Client: How does a small protein hold on to a surface where a tryptophan, which favors nonpolar company, lies among charged side chains that are costly to strip of water? That is the problem at this site on GTPase IMAP family member 8, from Percomorphaceae.

The target is: MMKTEETEQLTDVSEPVKPEVRIVLLGRSRAGKSASGNTILSNDDAFDTPQRTEKCQKVTGNFGGQNVVVVDTPGLFNIKLREDDVVTEIKESISSAYPGPHMFLLVVSVDDKFTEEQQETVKIIQRTFGKNTMTYTMVLFTYGEELKKKKTTIEQFIGKSSKLQDLIVQCEWKYHVFDNEHGSPNQVTDLLQKINRRIDLTGSHYTMEMLKEAEKALQQPQQQVPDAWLGI

The starting minibinder is: MKLSELSSEEKKKLFLRTLDNLYDQYKDDKEGVIFLLKNFIKTDLFKAVYKDHRKEAKDFMKKLNPDFAESFEEVIKQ

Predicted starting complex, target first:
Amino acid sequence: MMKTEETEQLTDVSEPVKPEVRIVLLGRSRAGKSASGNTILSNDDAFDTPQRTEKCQKVTGNFGGQNVVVVDTPGLFNIKLREDDVVTEIKESISSAYPGPHMFLLVVSVDDKFTEEQQETVKIIQRTFGKNTMTYTMVLFTYGEELKKKKTTIEQFIGKSSKLQDLIVQCEWKYHVFDNEHGSPNQVTDLLQKINRRIDLTGSHYTMEMLKEAEKALQQPQQQVPDAWLGI
Amino acid sequence: MKLSELSSEEKKKLFLRTLDNLYDQYKDDKEGVIFLLKNFIKTDLFKAVYKDHRKEAKDFMKKLNPDFAESFEEVIKQ
Repeated sequence: MMKTEETEQLTDVSEPVKPEVRIVLLGRSRAGKSASGNTILSNDDAFDTPQRTEKCQKVTGNFGGQNVVVVDTPGLFNIKLREDDVVTEIKESISSAYPGPHMFLLVVSVDDKFTEEQQETVKIIQRTFGKNTMTYTMVLFTYGEELKKKKTTIEQFIGKSSKLQDLIVQCEWKYHVFDNEHGSPNQVTDLLQKINRRIDLTGSHYTMEMLKEAEKALQQPQQQVPDAWLGI
Repeated sequence: MKLSELSSEEKKKLFLRTLDNLYDQYKDDKEGVIFLLKNFIKTDLFKAVYKDHRKEAKDFMKKLNPDFAESFEEVIKQ
């Protein structure tokens, strides 16, 4: 006859495992997009930074016990690629980040002026992903070391450009700064805390259904997507 | 989306989300965000929402952090 004895398991109080976070990197060519992906993943070899990205690349890593999915995309205004081909590939990023990204990181360099091409990048992204795009978008400023050289802050930099202020307003004031060369390890911790807090507050992510809605709006010749839908 | 196309409830939700996101930045750089708050209070969104929702906005910010709520009130006083 077998005795049943309940064995008390010695289990530590463990911190909850956070669900994975899925990030899509967007921006123009040479804004530091792929380098930012490497910084997030703590892996200089994850994305090839010397060469322009021509296809979406998905890399999964782990930060502080949380799985992090990063999808790098082709940069807009890449002289070797047609805009339509870039847009098509950027749309594939939603499937690569299945079931959909929690956050788009729109990469903007502080080393450059906020150019007409960067402004057009935003418009193309909004047309591509539809009316809810900016709710899921955070601006990631790169070349943050240039701010220290100029003895200014990111907030002062934003304040000097009405077009950049408009972008930040459209993104609901979500932004972060990276120094991909010499930045503190805390810069990634801080970024992920911001993203996780937005996930907690929204309880959602960008979906394939949202993408299909955006595509249908563009395919109707009688009903072009008006500026009001894109929030421009 | 243009502000004029949002309902009153959608404007309020956007306003509160914006305050929450500004608090997220405030934790990183208090003085920098105080500078940006001076710009925020000039926006059409702020002007459309704040006057009618003053108490709710104040309570929301206090729940996030009392120091942030105090900094916001100081900016409002100009």

Consultant: Binder helix 1 runs past the target's E172, W173 and basic K194, R197 and R198, while helix 2 meets E155, W173 and Y175. The binder has 78 residues, so every higher number belongs to the target. All structures and outcomes here are model predictions, untested by experiment. Each mutant is compared with the working design, the best one so far.

Client: What does L36A do in helix 2, where leucine rests against E155, W173 and Y175?

Consultant: The mutant is a poorer predicted binder and is set aside. Alanine reaches only W173, so the lost packing probably accounts for the cost.

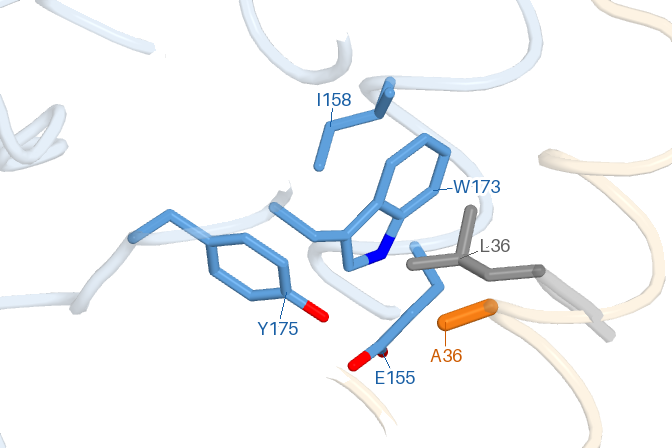
L36A beside target E155, I158, W173 and Y175, with the old side chain gray, the new one orange and target residues blue. These views use one predicted model apiece and draw its polar contacts as dashes; the text counts only contacts that most of the models share.

Client: N21, in helix 1, hydrogen-bonds to R198 and the E172 backbone, and touches K174. What about N21I?

Consultant: It underperforms badly in silico and is dropped. No reliable bound arrangement emerges. Isoleucine's side chain cannot form hydrogen bonds, which suggests that the amide helps position this helix.

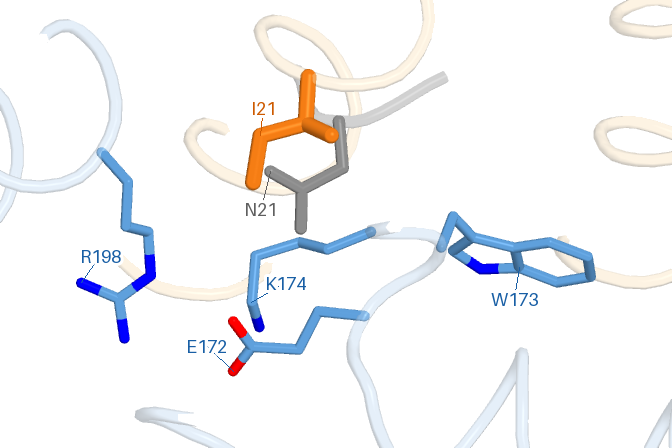
N21I with target E172, W173, K174 and R198.

Client: And N39M, where the helix 2 asparagine only grazes G159 and Q165?

Consultant: This is expected to enhance affinity greatly, and it joins the working design. Methionine lies against Q165 and W173; its long, flexible, nonpolar chain plausibly covers surface that asparagine leaves open.

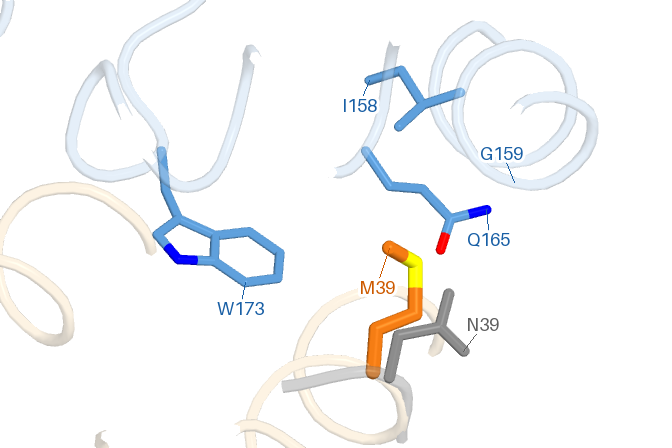
N39M with target I158, G159, Q165 and W173.

Client: T18 in helix 1 touches W173, and G32 in helix 2 brushes E155. How does T18I with G32N fare?

Consultant: The pair makes a far poorer predicted binder, so neither stays. I18 meets V169, E172 and W173, while N32 finds no lasting partner. The binder shifts, and N21 loses its hydrogen bond to R198. Added bulk at either position could be responsible.

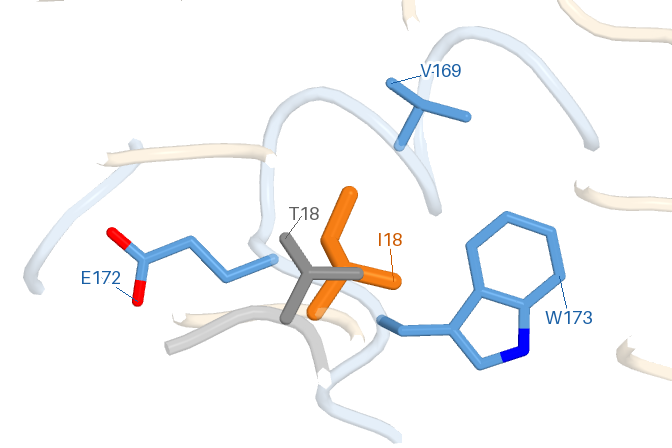
T18I with target V169, E172 and W173.

Client: D24 in helix 1 touches K194 and forms salt bridges with R197 and R198. What happens with D24S?

Consultant: Predicted affinity is about the same, and D24 stays. Serine only skims K194, while binder R17 gains contact with R198. These salt bridges may add little net benefit, since water competes for charged groups.

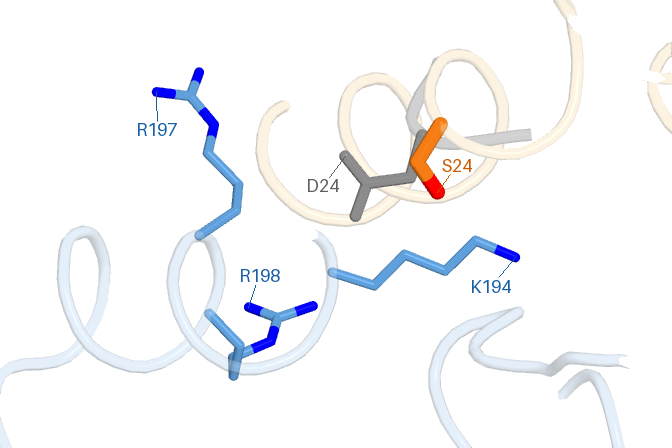
D24S with target K194, R197 and R198.

Client: What of F35I, where the helix 2 ring now lies on E155 and G159?

Consultant: It outperforms the working design in silico and is carried forward. Isoleucine contacts E155 and Q156, perhaps fitting this stretch of target helix more comfortably than a broad ring.

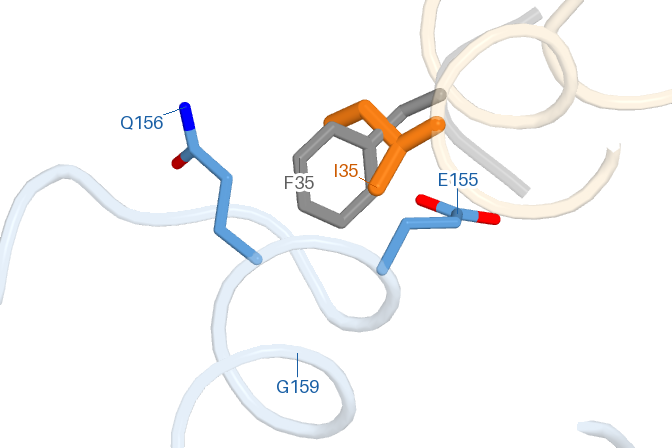
F35I with target E155, Q156 and G159.

Client: D20 in helix 1 pairs with the charges of R197 and R198 and touches L201. How does D20Y compare?

Consultant: It is expected to reduce affinity sharply and is discarded. Tyrosine keeps only the L201 contact. The likely trouble is a bulky ring that makes no polar link to either arginine.

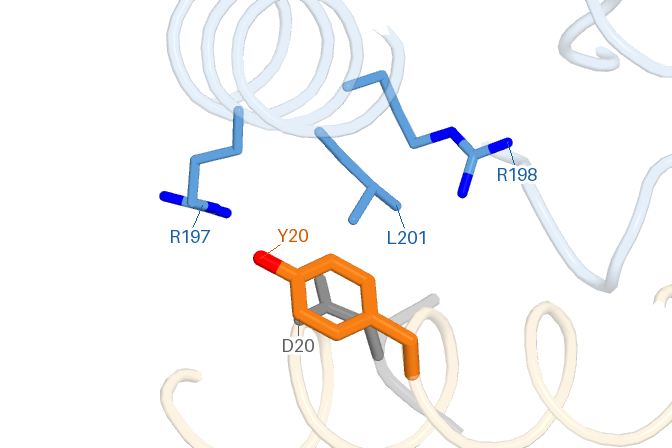
D20Y with target R197, R198 and L201.

Client: N21 still bonds to R198 and the E172 backbone, beside K174. What does N21F give?

Consultant: A far poorer predicted binder, so asparagine remains. As with isoleucine, the binder has no dependable placement. Two differently shaped hydrophobic residues failing alike points to a need for compact hydrogen bonding here.

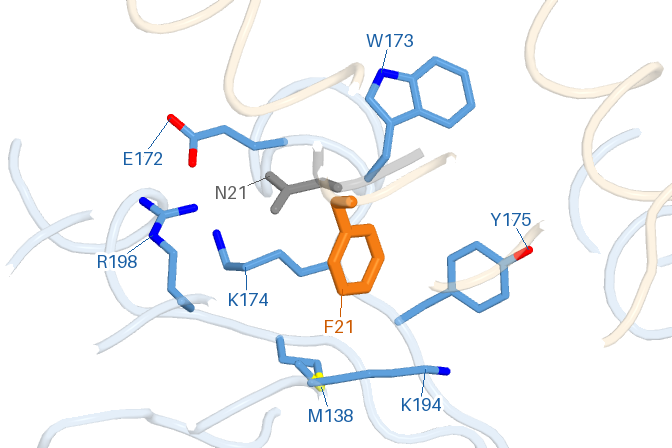
N21F amid target residues including E172, W173, K174 and R198.

Client: How about L36V, at the leucine touching E155, W173 and Y175?

Consultant: The mutant underperforms in silico and is not kept. Valine scarcely reaches those residues. It seems too short to replace leucine's packing, despite some new contacts along helix 1.

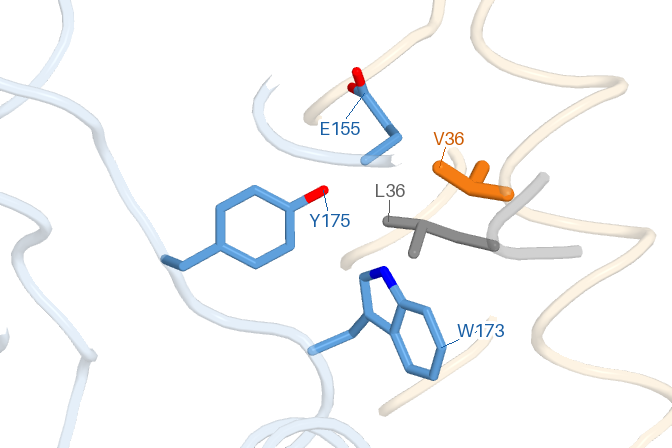
L36V with target E155, W173 and Y175.

Client: And T18N, at the threonine resting on W173?

Consultant: It is a better predicted binder and becomes the working design. Asparagine touches E172 and W173 and hydrogen-bonds to the latter. Elsewhere, binder D24 gains a salt bridge to R197 and T43 meets V169, so the benefit may be spread across several contacts.

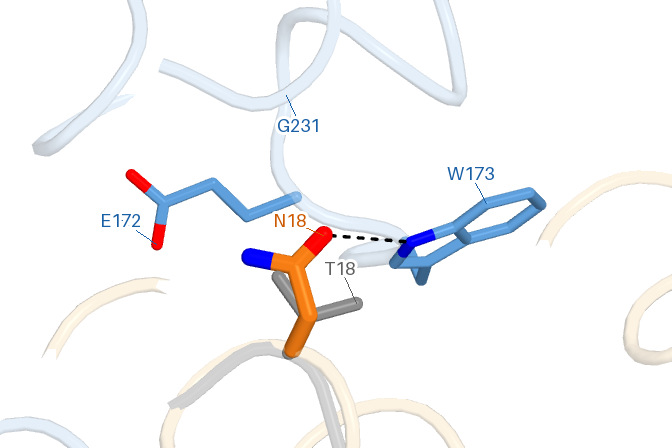
T18N with target E172, W173 and G231.

Client: D28 in helix 1 forms a salt bridge with K194 but sits near the like-charged D190. L36 still contacts E155, W173 and Y175. What follows from D28I with L36A?

Consultant: Together they are expected to enhance affinity, and both are kept. I28 rests on D190, A36 touches only W173, and binder M39 gains E155, though N18 and Q25 lose hydrogen bonds to W173. Since L36A alone is unfavorable in the starting design, relief of charge repulsion at 28 is a plausible explanation, but no mutant isolates D28I.

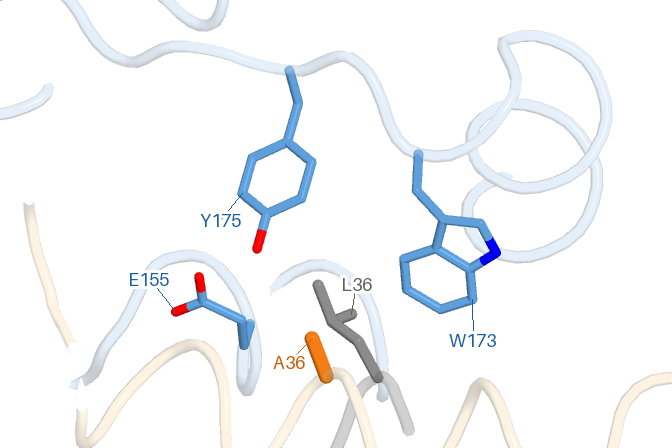
L36A with target E155, W173 and Y175.

Client: D20 has both arginine salt bridges and now a backbone hydrogen bond to R197. What does D20H change?

Consultant: The mutant performs about equally in silico, so D20 remains. Histidine lies against R197 and hydrogen-bonds to it, while binder N21 and D24 lose their links to R198. Set beside tyrosine, this suggests that a polar link at 20 matters more than negative charge. N21's bond to R198 also appears dispensable here.

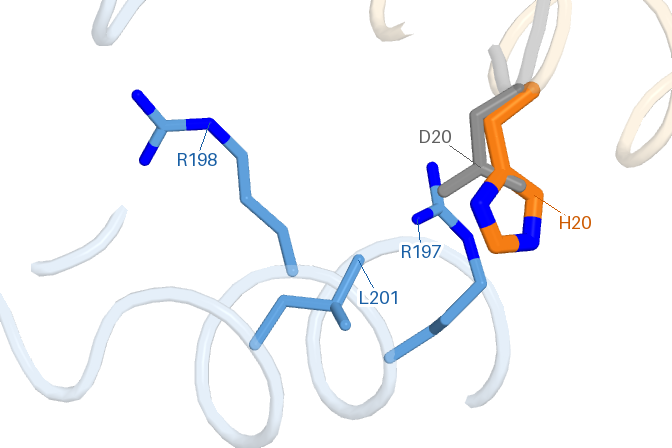
D20H with target R197, R198 and L201.

Client: M1, in the binder's terminal loop, leans on K131. What about M1D?

Consultant: Expected affinity is essentially unchanged, and the mutation is not adopted. Aspartate makes no persistent target contact despite the lysine's opposite charge, possibly because the chain end is mobile.

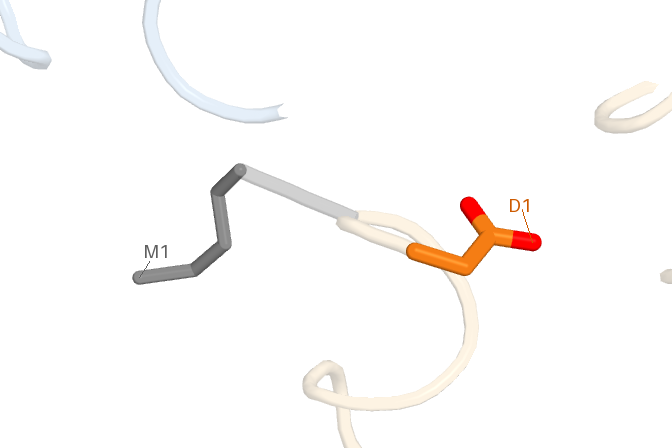
M1D, with the old binder laid onto the new pose and no target residue close enough to draw.

Client: And M1L, replacing that same methionine on K131?

Consultant: It is a comparable predicted binder, and M1 stays. Leucine also fails to settle on the target, so the K131 contact probably contributes little.

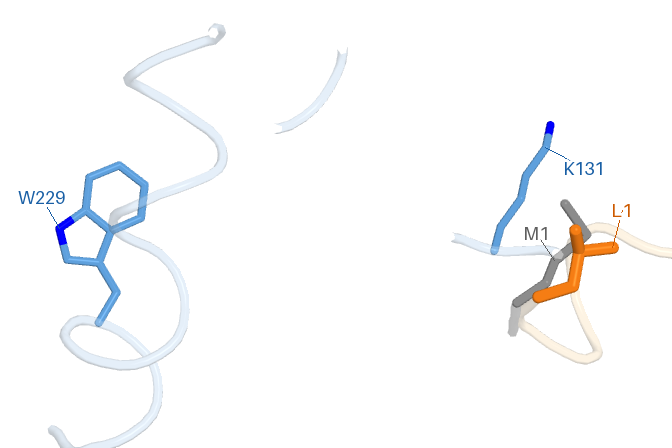
M1L with target K131 and W229.

Client: In helix 1, L14 lies against E172 and R17 forms a salt bridge with it. How does L14F with R17L do?

Consultant: It underperforms by a wide margin in silico, and neither mutation is kept. F14 only brushes E172, and L17 hardly reaches E172 or R198. Loosening the hold on that glutamate is the likely cost, though the two effects cannot be separated.

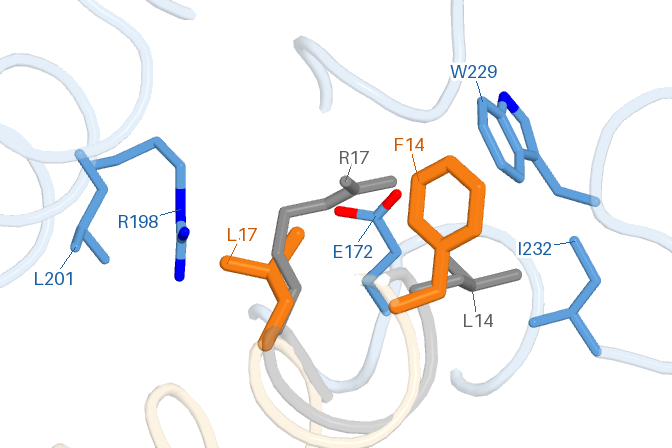
L14F and R17L with target E172, R198, L201, W229 and I232.

Client: D24 touches K194 and pairs with R197 and R198, while M39 contacts E155, I158, Q165 and W173. What about D24W with M39V?

Consultant: The combination is expected to reduce affinity, so the working design stands. W24 lies on K194 and R197 without salt bridges, and V39 meets G159, Q165 and W173. The binder shifts, and N21 loses packing against K174 and R198. Bulk at 24, shorter reach at 39, or both may explain it.

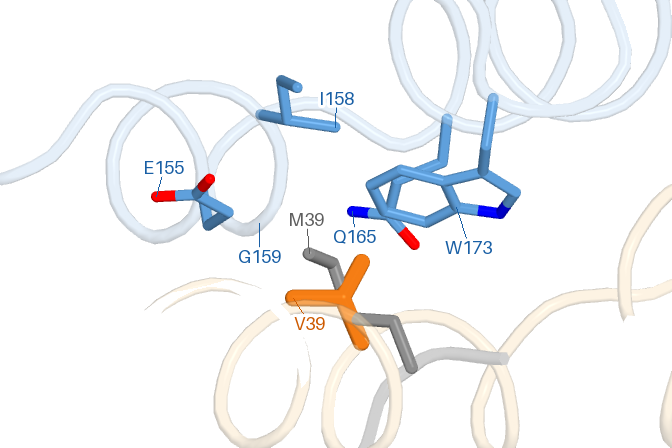
M39V with target E155, I158, G159, Q165 and W173.

Client: Which design is best overall?

Consultant: The one carrying T18N, D28I, F35I, L36A and N39M. It is a far better predicted binder than the start, with a confidently modelled interface.

Its sequence is: MKLSELSSEEKKKLFLRNLDNLYDQYKIDKEGVIIALKMFIKTDLFKAVYKDHRKEAKDFMKKLNPDFAESFEEVIKQ

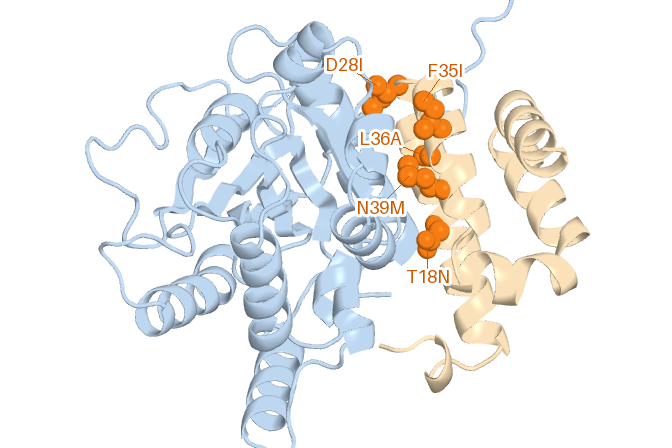
The final complex, with the target pale blue, the binder pale orange and side chains that differ from the start as orange spheres.

Client: So what does this target want from a binder?

Consultant: The predictions favor nonpolar cover for target W173, bordered by well-placed polar groups. Binder position 39 does well with a long, flexible methionine, joining L22 and F40 on the tryptophan, though those two are never varied. Isoleucine suits 35. At 36, leucine beats smaller residues as single mutations, and alanine is carried only alongside isoleucine at 28, which removes an acid near target D190.

Along helix 1, they favor asparagine at 21 and 18, a residue at 20 able to bond with target R197, and L14 with R17 against target E172. Position 1 is tolerant, and 24 accepts serine. They argue against hydrophobic replacements at 21, tyrosine at 20, and combinations that loosen the hold on E172 or shift the binder and disturb N21.